User: The target is a DUF2203 family protein from Bacillaceae, possibly one domain of it: MFRKYFGLKEANAVLPDVREEMVHLQHLQHEYKTSYHHLQAVKKGRLQEDTTFKEDIFVLESAIDFMEIQALQLLQQLEAAGIYIKSIEKGIVAFPARLDGKSIFLSWKQGEEYISYYYEWSESMEHRRTIGKTDDD

The starting binder is a nanobody: QVQLVESGGGLVQAGGSLRLSCAASGIFLFYYFVGWYRQAPGKERELVAGIDNDDDETYYADSVKGRFTISRDNAKNTVYLQMNSLKPEDTAVYYCAASVFPGSPNAYWGQGTQVTVSS

The two are predicted to dock like this:
Amino acid sequence: MFRKYFGLKEANAVLPDVREEMVHLQHLQHEYKTSYHHLQAVKKGRLQEDTTFKEDIFVLESAIDFMEIQALQLLQQLEAAGIYIKSIEKGIVAFPARLDGKSIFLSWKQGEEYISYYYEWSESMEHRRTIGKTDDD
Amino acid sequence: QVQLVESGGGLVQAGGSLRLSCAASGIFLFYYFVGWYRQAPGKERELVAGIDNDDDETYYADSVKGRFTISRDNAKNTVYLQMNSLKPEDTAVYYCAASVFPGSPNAYWGQGTQVTVSS
């Protein structure tokens, strides 16, 4: 199913680039939400039906479509590299890996310096565990 | 080479049940918002159920609440729509779509599966 499995060192090595792409996705999401609300207000308002009004709606709709396409392209590029954005809003990224023959995700959340957690493929990010060295304590 | 393939449609009597499946290849559905849409003849396509890629939060249109259940099987890369207590008004072509933003038409779309509910 997964295109690539990461080692911990490998995943941490690309993390700076992933951080930058997450910020870009978050900016796109913010601009998308703002523009979508603006478009809805313009359409719901009792605005004039002149030529300028139709052009304003066209420009807004085009900008929204462009932002959606940009976000999709960024996600597609990350997926092609084997990296998955779990949440844009919360800044959560998953890297497929193997641990003791099991498929897992190495988990990173924005604000964390390095990848220090994992969870099994069937689990949610909320059940993530610390990447252990030698156990006990 | 992304594909979304719907299955499970067909003819059913009113009050019956169907389970639709949306299986994906080329992408992982659990990283997308996945929606089931339907379009009856002469009507606009409408979102009837959705499942968010974050926390698996679900959405249902008022017309299907309590009757339809969306669910996800990450191991099979598949999203399901369980449709119970079907009514003739549920007759439509059902499409699954995977998008970055919830409800966005800029999505990967399946080809659709026909659901027909007879009286």

Where do they meet?

Model: The binder's CDR3 lies against target helices bearing Q29, Y32, E68, A71, L72 and L75. CDR1 and CDR2 reach target E79, the strand from Y84 to S87, and K90. Numbering runs sequentially along each chain, without an antibody scheme. All structures and outcomes here are computed predictions, untested by experiment.

User: Claim: with Y to F at position 31 and Y to N at position 32, the binder is predicted to hold the target about as well as before. True or false?

Model: False; predicted binding is worse. In CDR1, Y31 rests against target Y84, I85, K86 and F105, while binder Y32 hydrogen bonds to target E79. The variant has no reliable pose, and neither replacement can be blamed alone.

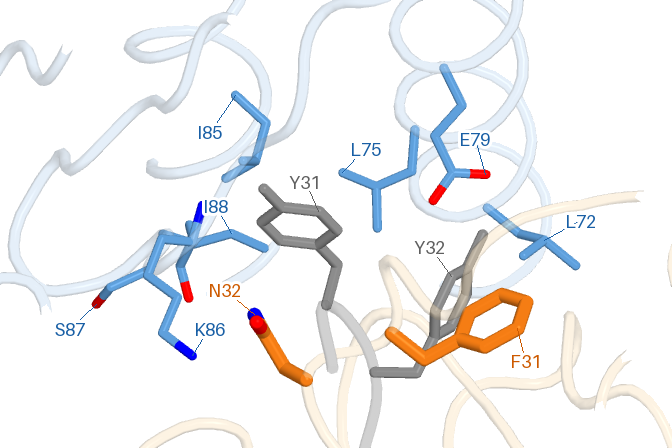
Y to F at position 31 and Y to N at position 32, overlaid on the earlier pose near target E79 and K86, with old side chains gray, new ones orange and target residues blue. In every panel, a dashed line is a polar contact in that particular model; the discussion ignores those that don't recur across predictions.

User: Tell me what A to G at position 107 does to predicted affinity.

Model: It raises it, and this becomes the working design. A107 in CDR3 has no steady target contact, and glycine only grazes target L72, so contacts leave the gain unexplained.

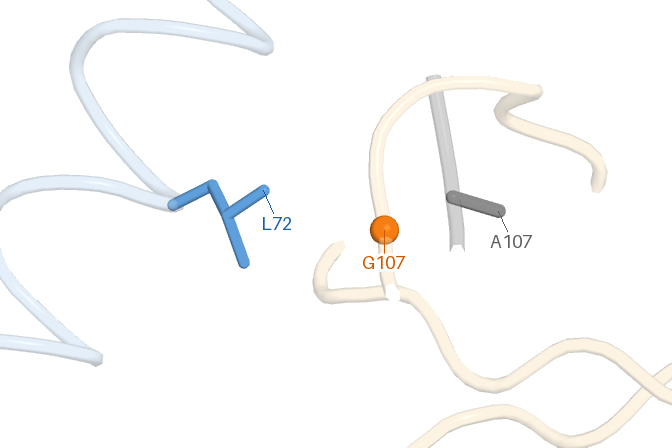
A to G at position 107, beside target L72.

User: With N to P at position 53, would you expect a stronger or weaker binder?

Model: Weaker, as modelled. N53 in CDR2 hydrogen bonds with target K86, whereas proline hardly reaches it. Proline lacks a backbone NH and probably offers nothing to offset the lost bonds.

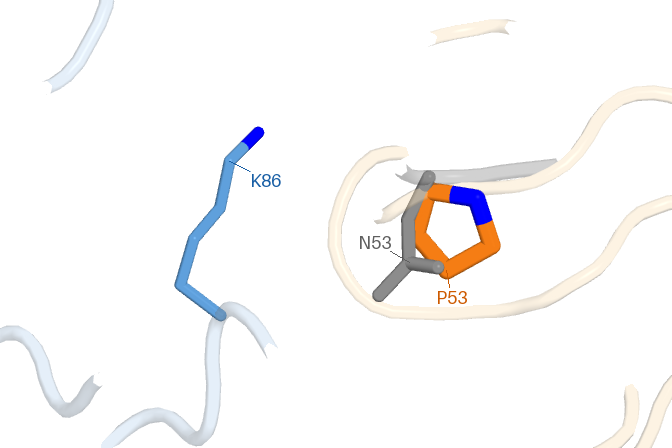
N to P at position 53, beside target K86.

User: Does Y to H at position 32 reduce predicted binding?

Model: Yes, it does. Histidine keeps the hydrogen bond to target E79 but loses tyrosine's packing against L75 and E79, suggesting that the larger ring matters too.

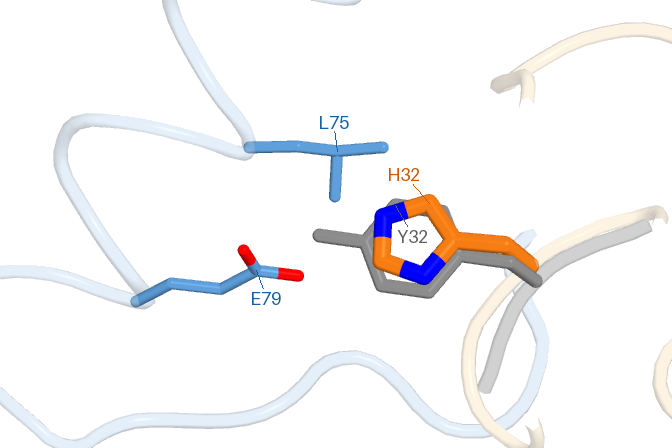
Y to H at position 32, with target L75 and E79.

User: What consequence does F to Y at position 101 have?

Model: Predicted binding becomes weaker. Both rings sit against target Q29, Y32, E68 and A71, but binder Y32 loses target L75, and N53 loses its bonds to target K86. The added hydroxyl may disturb how the binder seats.

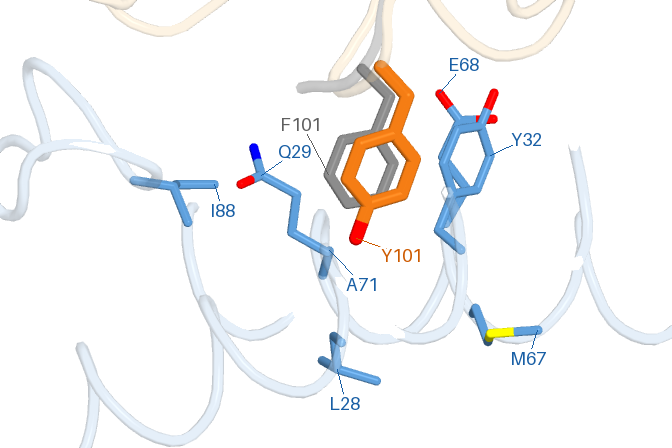
F to Y at position 101, among target Q29, Y32, E68 and A71.

User: True or false: with N to E at position 53, the variant is predicted to bind less tightly than the working design.

Model: True, far less tightly. Asparagine's hydrogen bonds to target K86 give way to no dependable pose at all. A charge may be unwelcome here, despite the nearby lysine.

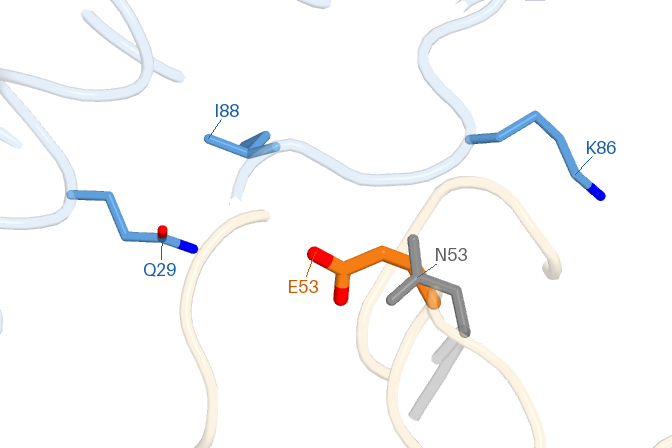
N to E at position 53, near target Q29, K86 and I88.

User: Claim: V to A at position 100 leaves predicted binding about equal. True or false?

Model: False; predicted binding is far better, and the replacement is kept. Valine in CDR3 touches target A71, L72 and L75; alanine gives up L75. Binder Y32 now reaches target L72, and F28 trades target Y84 for R3. The smaller side chain probably lets the loops settle differently.

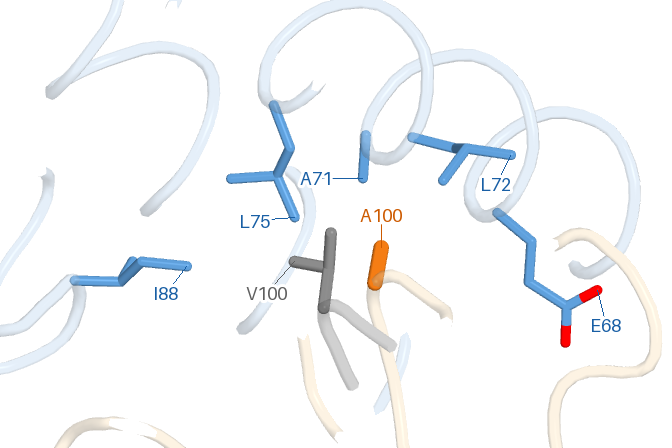
V to A at position 100, with target A71, L72 and L75.

User: Tell me what N to I at position 53 does to predicted affinity.

Model: It raises it, giving a new working design. With A100 in place, N53 only brushes target I85 and K86, so there is little bonding left to lose. Isoleucine nestles against target L75 and I85, and neighboring D54 gains a hydrogen bond to the target I88 backbone. A branched hydrophobe seems to suit this nonpolar patch.

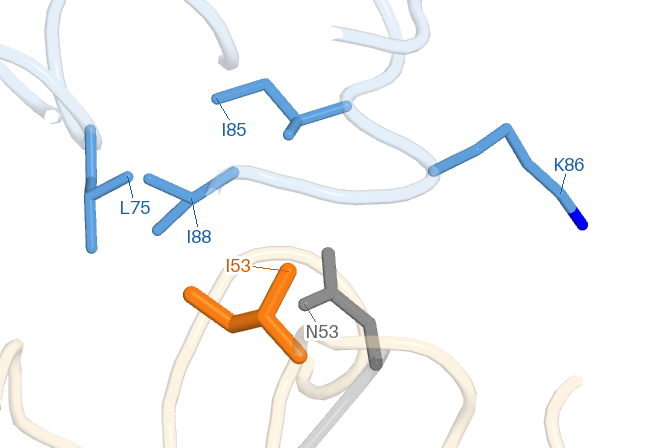
N to I at position 53, with target L75, I85 and K86.

User: With Y to Q at position 32 and D to Y at position 54, would you expect a stronger or weaker binder?

Model: Much weaker, with no trustworthy pose predicted. Binder Y32 lies along target L72, L75, Q76 and E79, and D54 bonds to the target I88 backbone. Either loss could be responsible.

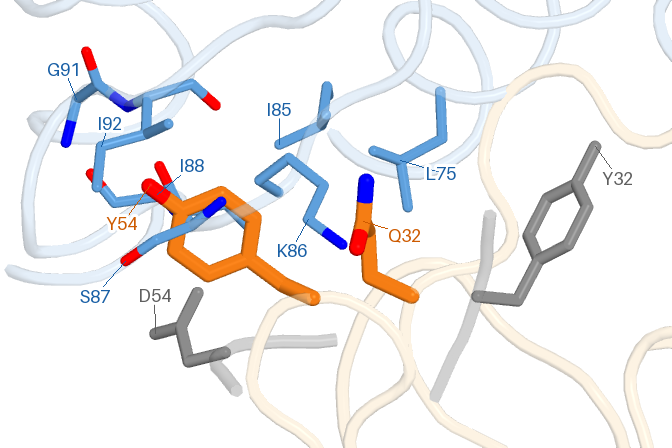
Y to Q at position 32 and D to Y at position 54, overlaid on the earlier pose near target L75, S87 and I88.

User: Does I to D at position 27 reduce predicted binding?

Model: Yes. I27 in CDR1 leans on target E79, while aspartate makes no lasting contact. The pose shifts, and F28 loses its backbone hydrogen bond to E79. Repulsion between the acids may contribute.

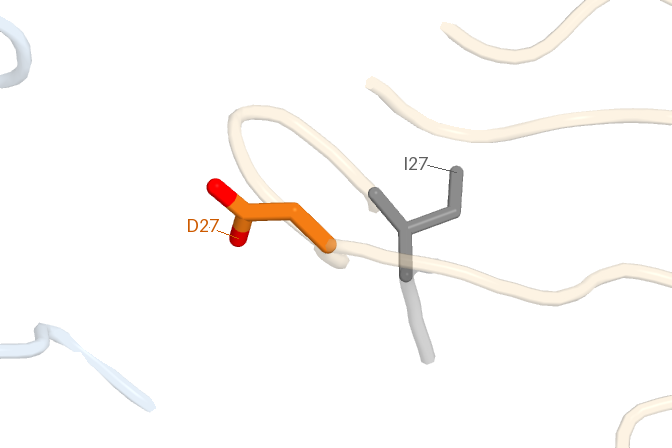
I to D at position 27, with the old binder overlaid on the new pose.

User: What consequence does I to L at position 27 have?

Model: Predicted binding becomes much weaker. Leucine scarcely meets target E79, binder Y32 loses target Q76, and I53 loses target L75. Since aspartate also falls short, isoleucine's particular shape seems to matter beyond its hydrophobicity.

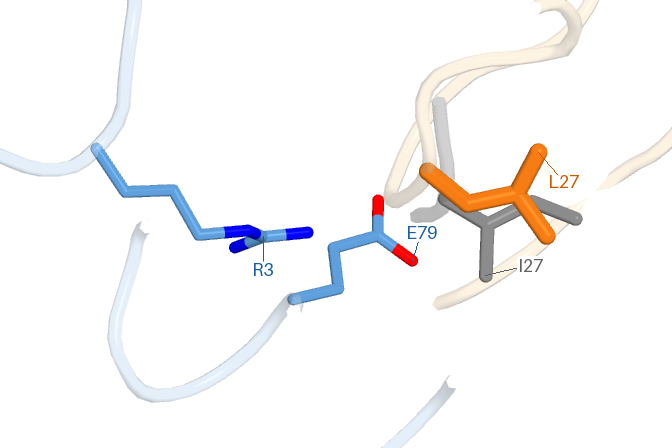
I to L at position 27, with target R3 and E79.

User: True or false: F to Y at position 101, in the current working design, gives looser predicted binding.

Model: True, far looser. Phenylalanine sits among target L28, Q29, Y32, E68 and A71. Tyrosine moves toward Y36 and I64 and hydrogen bonds to D65 as the pose shifts. Again, the original pocket appears to prefer a ring without a hydroxyl.

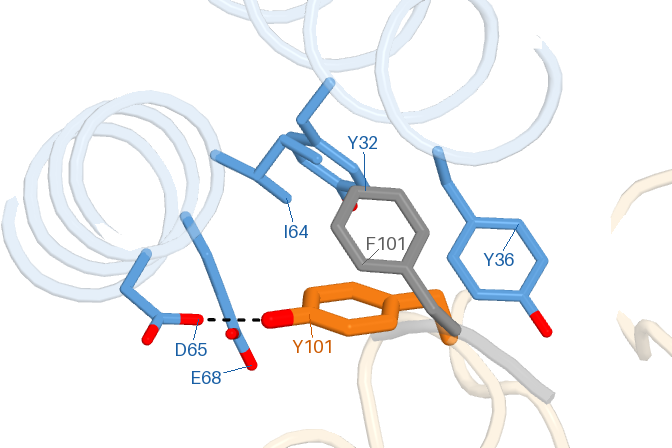
F to Y at position 101, with the old binder overlaid on the new pose near target Y36, I64 and D65.

User: Claim: Y to S at position 31 with P to T at position 105 leaves predicted binding about equal. True or false?

Model: False; predicted binding is better, and both are carried forward. Y31 rests on target E79, I83 and Y84, whereas serine hydrogen bonds to the I85 backbone. Binder F28 gains target F2 and Y84, and F30 gains K86. Position 105 in CDR3 just skims target E68 either way. Serine may let CDR1 approach the strand, but the two effects cannot be separated.

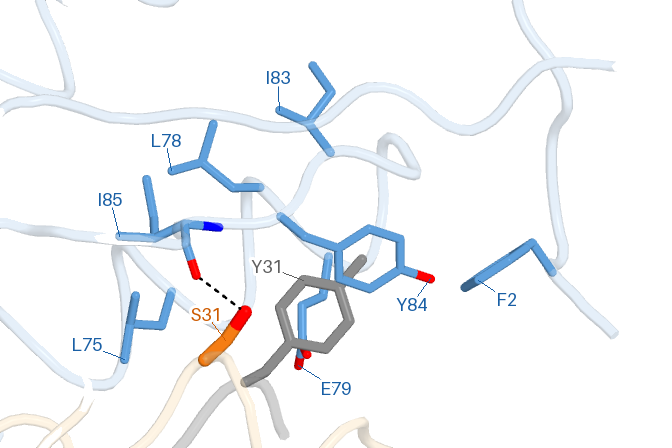
Y to S at position 31, with target E79, Y84 and I85.

User: Tell me what F to Y at position 28 does to predicted affinity.

Model: It leaves it about unchanged, so F28 stays. Both rings contact target F2 and Y84. Tyrosine adds hydrogen bonds to the target M1 backbone and, through its own backbone, to E79, with no evident benefit.

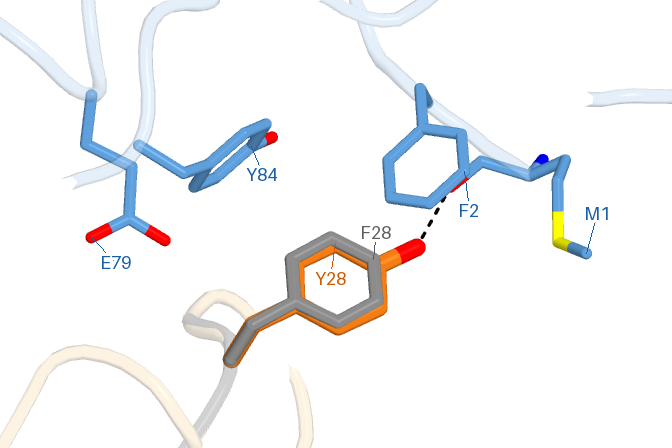
F to Y at position 28, with target M1, F2, E79 and Y84.

User: With G to N at position 26, would you expect a stronger or weaker binder?

Model: Weaker, by prediction. Both residues make only glancing contact with target R3, so the interface offers no clear reason. CDR1 may need glycine's flexibility.

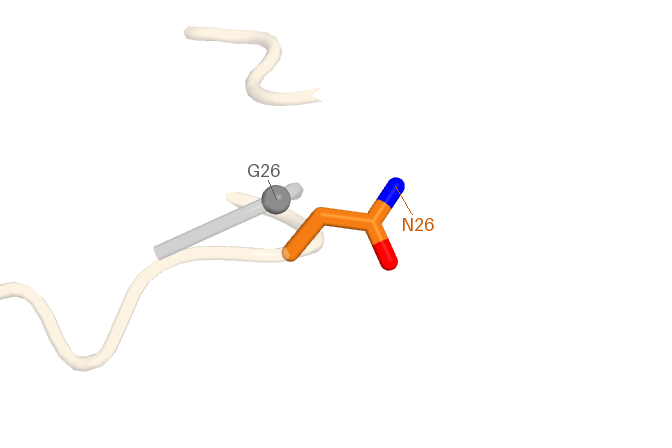
G to N at position 26 of the binder.

User: Do S to I at position 31 and S to D at position 104 reduce predicted binding?

Model: Yes, greatly, and no credible pose emerges. Isoleucine lacks serine's hydroxyl for bonding to the target I85 backbone, and aspartate puts an acid where S104 hydrogen bonds to target E68. Either or both could be at fault.

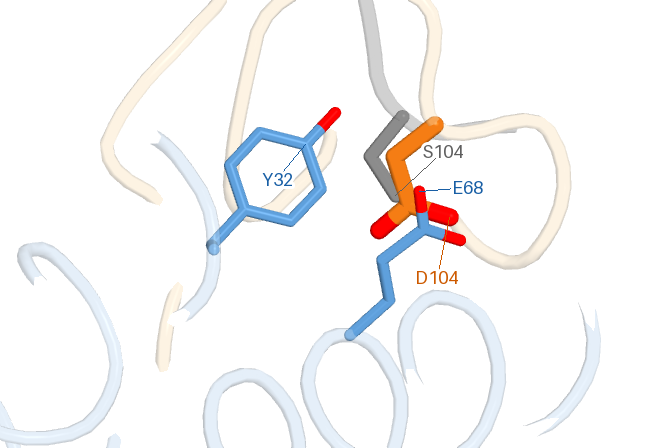
S to D at position 104, overlaid on the earlier pose near target Y32 and E68.

User: Which design comes out best?

Model: The one combining S31, I53, A100, T105 and G107, which has a confidently modelled interface and is predicted to bind far better than the start.

Its sequence is: QVQLVESGGGLVQAGGSLRLSCAASGIFLFSYFVGWYRQAPGKERELVAGIDIDDDETYYADSVKGRFTISRDNAKNTVYLQMNSLKPEDTAVYYCAASAFPGSTNGYWGQGTQVTVSS

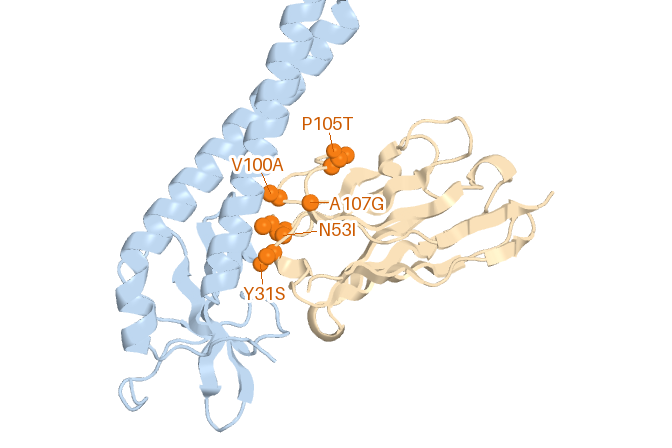
The final complex, with the target pale blue, the binder pale orange and side chains that differ from the start as orange spheres.

User: What does this target want from a binder?

Model: On the helices, the predictions favor phenylalanine at binder position 101, against target L25, L28, Q29, Y32 and A71, with a small alanine at 100 and glycine at 107. Neutral hydrogen bonders, S104 and N106, meet target E68.

Around target E79, they favor binder I27 and Y32, with glycine at 26. Along the strand, binder F28 and F30 cover target Y84, tyrosine serves equally at 28, and S31 bonds to the target I85 backbone, though its benefit is only seen alongside T105. In CDR2, hydrophobic I53 ends up against target S87 and I88, D54 bonds to the backbone of target I88 and E89, and D55 pairs with target K90.

The predictions argue against tyrosine at 101, valine at 100, a smaller side chain at 32, leucine or aspartate at 27, and proline or glutamate at 53. An acid facing target E68 is also suspect, though it is not tried alone.